Target, a bacterial YbjN domain-containing protein: MGTTIESIEAIFEQANIKFETDQEGELVRTLWVRDGSPVTLMVFVLEEGGLVQLRAPILLRAEDDANKPLLFRAMLQMAYEIRLVQFEYDPGDGEVSTCIDIAVEDGELTSSQLLRCCSVLLDVSFLARDRLTKILETGKDPALESEDVDVEEAEQRQSQLDAMAELAKLIRRGGGGEA

Starting minibinder, 72 residues: MSVEEYLSRLYYSWFLGDREEFRRVLKEMLEYAEEKGISREELKEYAREFRKRKIGRNGLYFHNLILKILSR

Backbone model:
Amino acid sequence: MGTTIESIEAIFEQANIKFETDQEGELVRTLWVRDGSPVTLMVFVLEEGGLVQLRAPILLRAEDDANKPLLFRAMLQMAYEIRLVQFEYDPGDGEVSTCIDIAVEDGELTSSQLLRCCSVLLDVSFLARDRLTKILETGKDPALESEDVDVEEAEQRQSQLDAMAELAKLIRRGGGGEA
Amino acid sequence: MSVEEYLSRLYYSWFLGDREEFRRVLKEMLEYAEEKGISREELKEYAREFRKRKIGRNGLYFHNLILKILSR
């Protein structure tokens, strides 16, 4: 009933995902690197397993008041365009995180559910860090400076997300090759 | 180094998952507090001040962890 740290560990282990467990903090961490840029994904088991929360801090300090309107607009736009993911901004020091909440309650969290959410959160986190960093550095949002959003790039991004989701399903079934 | 600086290092090592750094910095903070006569209750007050600068959910989860550790 509900999700446990052990069930998260089992899912990551079966998917051949390296992880580190923080039992005292009731979370599991995985580290992901894309083009030399790391993102730490944290999976919290909350409410005695009724709520699973995925979190990835992506900006440590977004404190430039002049760029906040563009920053917040970009976060809202990305959250509107991509399912599941929300953005969190800490007004105390400008920390930005991506987050997905999974209400499990007395049900089960399947490997497909968890791995899809991890995949989407990671892809959004890497994309958002790049875009939001550029906003902070330049005061301009590259997506807003171009009315011609590259349709091919957007389709390729969606295809990558779909491929990761299919790979996760294949790994879950033990990778039953057609042999 | 001040208690606030130790707490900042603990925070970033915690969410980055650097457990060796976290344990080392925690030990250093506790030794510093002993040297300076800073009680566990005073350390908790420093943690509460740090929480005011990290008011989001990452800050909340870290705060709960630190209070748990300091209550042992």

The site lies mostly on the target's strands, where hydrophobic L27, M42 and F44, with neighbouring P57 and I58, sit among charged residues. The binder presents helices 1 and 4, while its loop at positions 54 to 56 meets the target's acidic loop around D90 and D93. Every structure and binding outcome here is computed, and nothing is measured.

## Round 1

Q: What is the binding consequence of F to V at position 15, G to E at 17 and I to H at 55?

A: Greatly reduced predicted binding. Binder F15 originally rests on target M42 and P57, and binder I55 on target P91. The variant has no reliable placement. Lost hydrophobic contact, or a new acid near target E20, could be responsible.

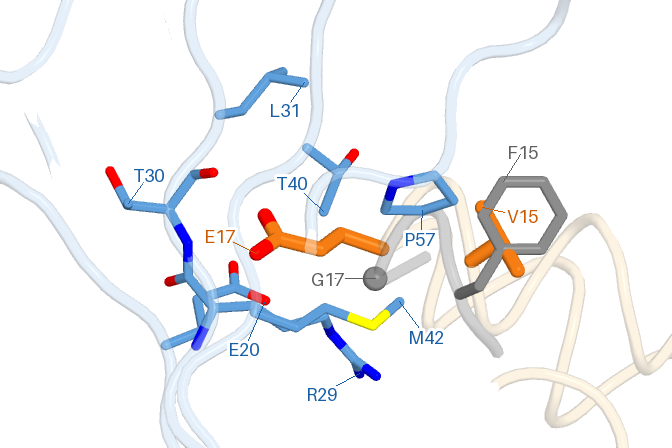
Swaps F to V at 15 and G to E at 17, old side chains gray and new orange, with target E20, M42 and P57 in blue. In every panel, a dashed line is a polar contact in that particular model; the discussion ignores those that don't recur across predictions.

## Round 2

Q: With W to Y at position 14, F to N at 15 and K to H at 54, is binding weaker or stronger?

A: Much weaker, the prediction says. In the starting design, binder W14 lies against target L27 and F44, and binder K54 pairs with target D93 and E95. Changing both alongside F15 leaves no dependable complex, so blame cannot be apportioned.

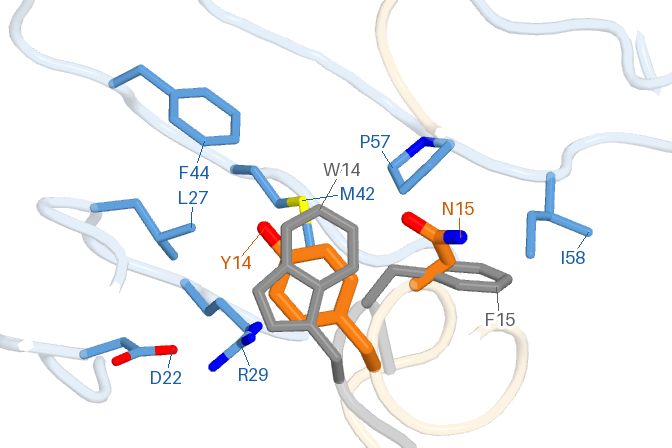
W to Y at 14 and F to N at 15, with target L27, M42 and F44.

## Round 3

Q: Claim: R to K at position 9, R to M at 19 and I to P at 55 make a better binder. Agree or disagree?

A: Disagree; predicted binding is worse, and the placement uncertain. Binder R9 has no lasting partner, but R19 forms a salt bridge with target E20. The binder's backbone at 55 hydrogen-bonds to target D90, which proline, rigid and lacking an amide hydrogen, may disturb.

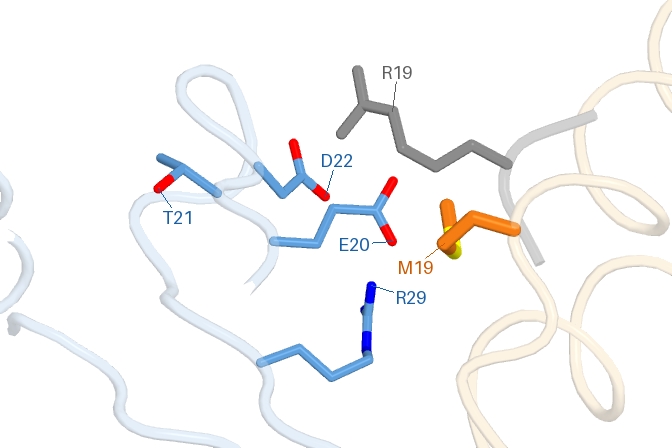
R to M at 19, with target E20 and R29.

## Round 4

Q: Is binding better or worse after L to Y at position 16, I to T at 55 and L to A at 65?

A: Better, as modelled, and all three swaps carry forward. Where binder L16 only grazes target T40, Y16 makes a backbone hydrogen bond to it and leans on target I58. This may outweigh the looser contact of binder T55 with target D90 and P91, and of binder A65 with target E24, though no swap is tested alone.

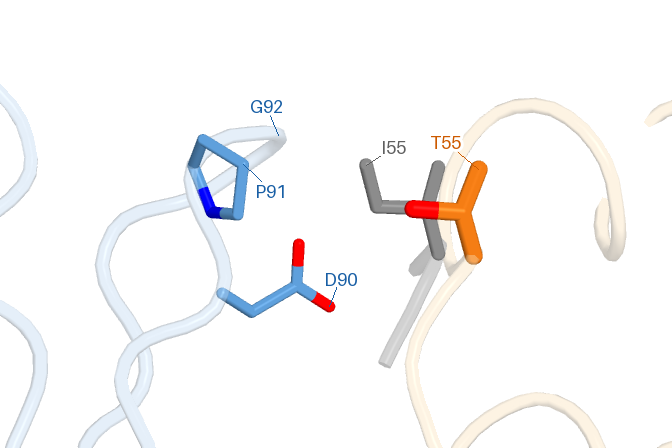
I to T at 55, with target D90 and P91.

## Round 5

Q: What do R to D at position 57 and R to E at 72 do to binding?

A: They reduce predicted binding. Binder R57 bridges to target E88 and D101, and binder R72 to target E24. The new D57 pairs with target R55 but sits near like-charged E88, while binder E72 finds no steady partner. Acids seem poorly suited to these largely acidic surroundings.

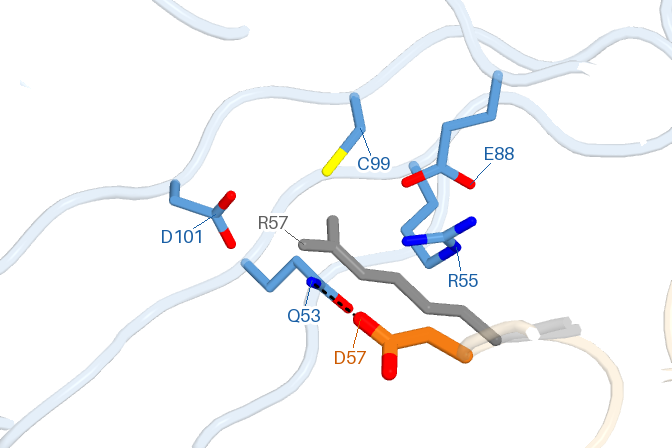
R to D at 57, with target R55, E88 and D101.

## Round 6

Q: Do Y to M at position 16, T to Q at 55 and R to H at 57 weaken or strengthen binding?

A: Probably neither; predicted binding is roughly equal, and the swaps are dropped. Binder H57 trades arginine's salt bridges for hydrogen bonds to target Q53 and R55, perhaps also easing repulsion from the latter. Binder M16 touches target T40 without the backbone bond, and binder Q55, like threonine, only skims target D90.

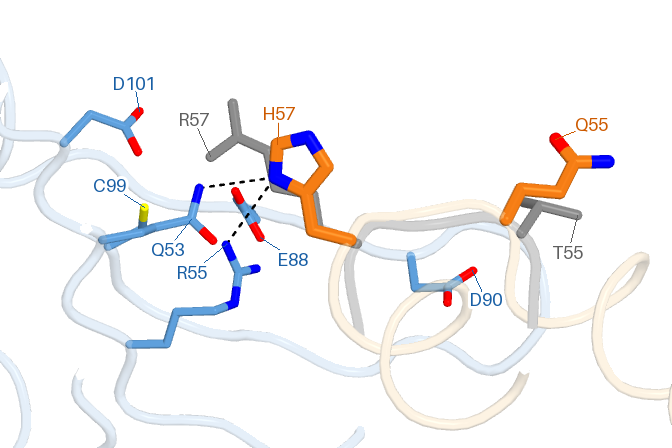
R to H at 57 and T to Q at 55, with target Q53, R55 and D90.

## Round 7

Q: Claim: W to Y at position 14, Y to L at 16 and K to H at 54 improve on the best design so far. Agree or disagree?

A: Disagree; the variant is expected to bind worse. Binder Y14 merely brushes target D22, L27, R29 and M42, all engaged by tryptophan. Binder L16 loses the backbone bond to target T40, and binder H54 replaces salt bridges with a hydrogen bond to target D93. A looser helix 1 is a plausible cause.

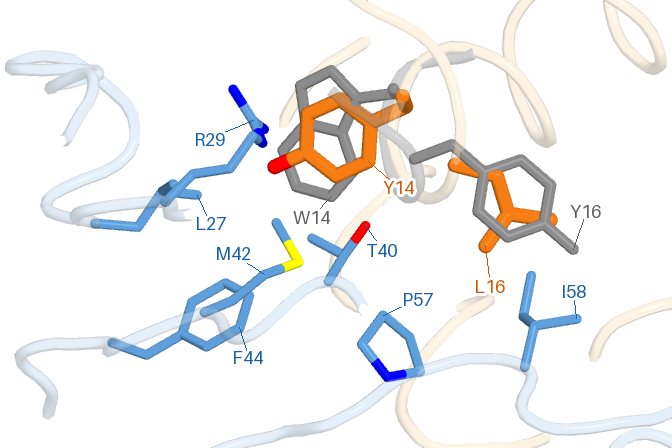
W to Y at 14 and Y to L at 16, with target L27, T40 and M42.

## Round 8

Q: Does the design bind better or worse after F to N at position 15, R to M at 19 and K to H at 54?

A: Better, by prediction, so all three are kept. Binder N15 leaves target M42 but stays on P57 and I58. Salt bridges from binder positions 19 and 54 vanish, yet M19 lies against target E20 and R29, binder R23 takes over the E20 bridge, and binder W14 gains packing against target R29 and F44. Each swap has already appeared in a losing combination, so context seems to matter.

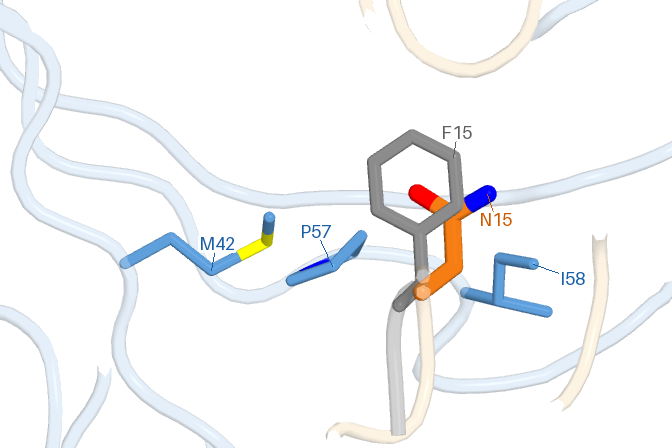
F to N at 15, with target M42, P57 and I58.

## Round 9

Q: What follows for binding from A to P at position 65 and R to H at 72?

A: Sharply reduced predicted binding, with no trustworthy placement. Binder A65 hardly reaches the target, but proline there probably distorts helix 4. Histidine, usually neutral, is also unlikely to preserve binder R72's salt bridge with target E24.

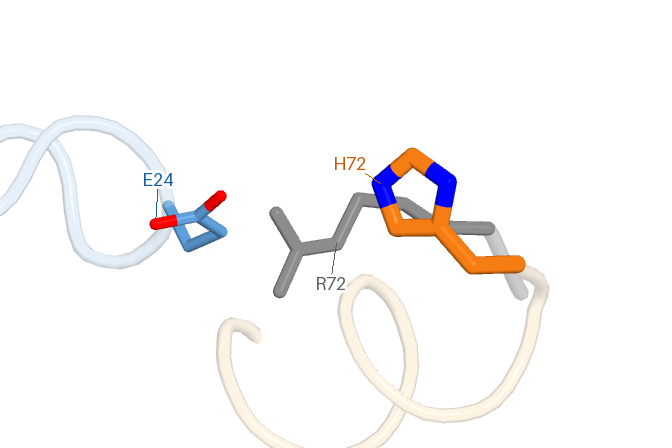
R to H at 72, laid onto the earlier design's pose, with target E24.

## Round 10

Q: Is a variant with N to H at position 15, M to I at 19 and Y to I at 61 weaker or stronger than the best design so far?

A: Far weaker in the prediction, which settles on no convincing complex. Binder Y61 lies against target F44 and R55 and hydrogen-bonds to Q53, and isoleucine offers neither ring nor hydroxyl. Disturbing binder N15 on target P57 and I58, or binder M19 on target E20 and R29, may also contribute.

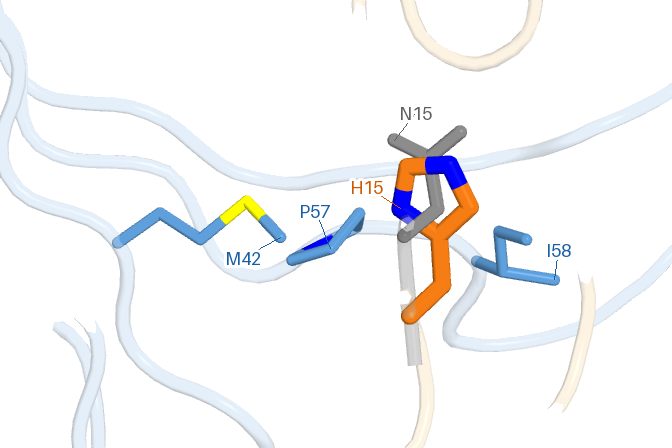
N to H at 15, with target M42, P57 and I58.

## Round 11

Q: Claim: F to L at position 50 and H to V at 63 give a better binder. Agree or disagree?

A: Agree; it is predicted to bind better, and both swaps stay. Neither position holds a contact with the target, before or after, so the effect appears indirect. Binder R53 and T55 gain backbone hydrogen bonds to target D93 and D90 respectively, perhaps because helices 3 and 4 settle differently, although binder K68 loses its bridge to target E26.

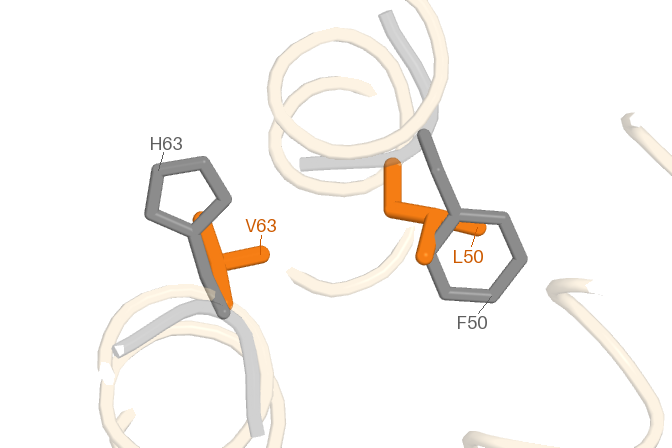
F to L at 50 and H to V at 63, with no target residue near enough to draw.

## Round 12

Q: Is binding better or worse after Y to R at position 12, Y to F at 16 and M to Q at 19?

A: Much worse, as computed, with no reliable bound arrangement. Binder Y12 rests on target I58 and R61 and hydrogen-bonds to the latter, which an arginine might repel. The other swaps alter side chains beside target I58, E20 and R29, so the cause stays uncertain.

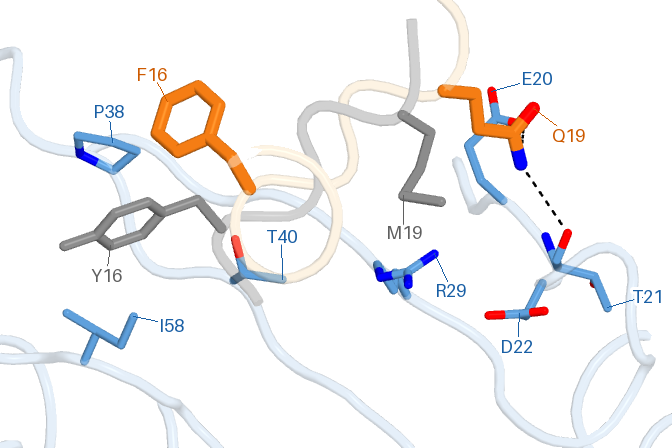
M to Q at 19 and Y to F at 16, with target E20, R29, T40 and I58.

## Round 13

Q: How do W to Y at position 14 and R to Q at 23 affect binding?

A: Predicted binding falls. Binder Y14 retains target L27, R29 and M42, but loses tryptophan's contact with target F44 and hydrogen bond to D22. Neutral binder Q23 gives up the bridge to target E20. The smaller ring, the missing charge or both could explain it.

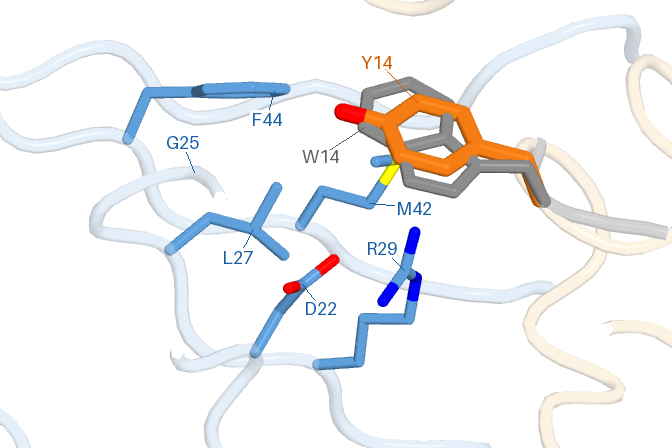
W to Y at 14, with target D22, L27, R29, M42 and F44.

## Round 14

Q: With Y to W at position 12 and Y to F at 16, is binding weaker or stronger?

A: Weaker, going by the prediction. Both new rings still meet target I58, and the backbone bond to target T40 survives. However, binder W12 lacks tyrosine's hydrogen bond to target R61, and binder N15 slips off target P57. The tyrosines may supply more than aromatic bulk.

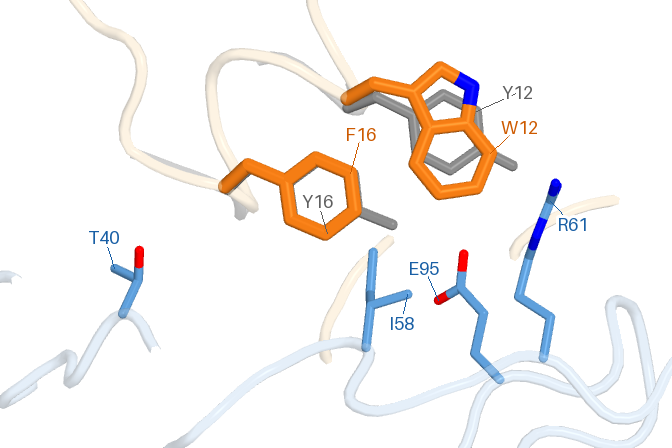
Y to W at 12 and Y to F at 16, with target T40, I58 and R61.

## Round 15

Q: Claim: Y to V at position 12, R to V at 53 and Y to K at 61 improve binding. Agree or disagree?

A: Disagree; modelled binding is far worse, and the binder cannot be placed with confidence. The swaps remove the rings resting on target I58 and F44 and alter the residue beside target D93. Binder K61 would also bring positive charge near target R55. Any of these may hurt.

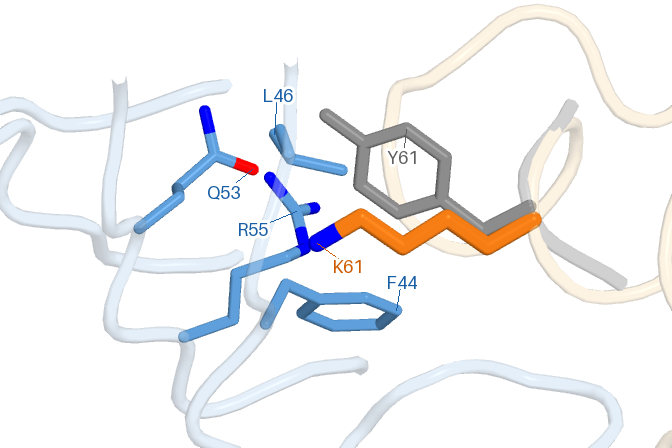
Y to K at 61, laid onto the earlier design's pose, with target F44, Q53 and R55.

## Round 16

Q: Does the design bind better or worse after R to K at position 53 and T to V at 55?

A: Neither; expected binding is similar, and the swaps are not kept. Binder K53 still touches target D93 but loses the backbone bond. Binder V55 keeps its backbone bond to target D90 and exchanges threonine's side-chain hydrogen bond for contact with target P91, apparently an even trade overall.

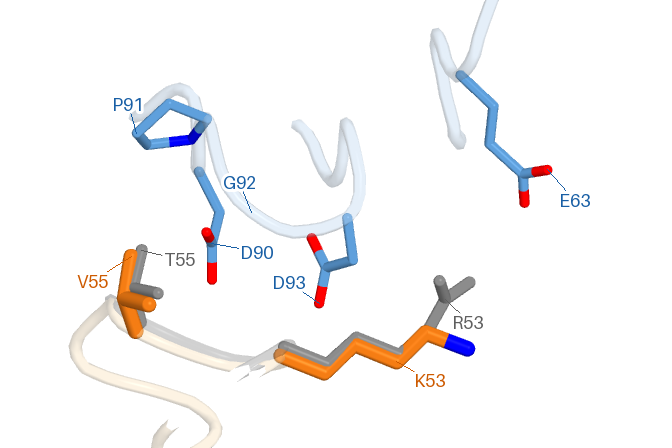
R to K at 53 and T to V at 55, with target D90, P91 and D93.

## What this target wants

The best design overall comes from round 11, includes the swaps of rounds 4 and 8, and is predicted to bind far better than the start: MSVEEYLSRLYYSWNYGDMEEFRRVLKEMLEYAEEKGISREELKEYARELRKRHTGRNGLYFVNAILKILSR

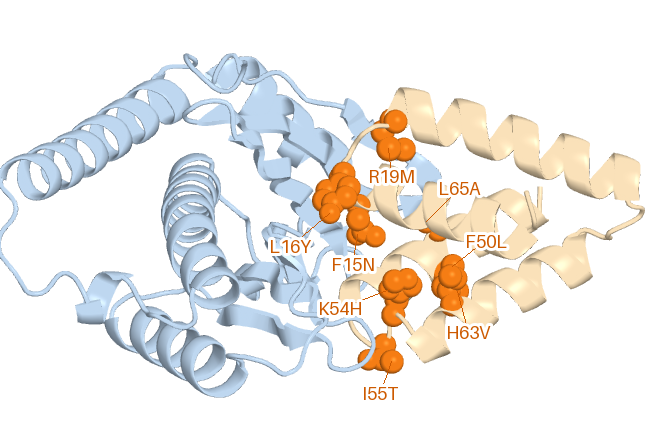
The final complex, with the target pale blue, the binder pale orange and side chains that differ from the start as orange spheres.

The predictions favor aromatic side chains that also hydrogen-bond. Binder W14 covers target L27, M42 and F44 while bonding to D22. Binder Y11, Y12 and Y16 gather around target I58, and binder Y61 spans target F44, Q53 and R55.

Polar contacts surround these rings. Binder N58 bonds to target R55, E95 and S97, binder R23 pairs with target E20, and binder positions 53 to 56 hold target D90 and D93, largely through the backbone. In suitable combinations, binder position 55 accepts threonine, glutamine or valine, and 57 arginine or histidine. The binder's L50 and V63 are favored as a pair despite lying off the interface.

The predictions argue against shrinking binder W14, replacing Y12 or Y61, putting acids at 57 and 72, or introducing proline at 55 or 65. Each warning comes from swaps made in combination, so it applies less certainly to any one alone.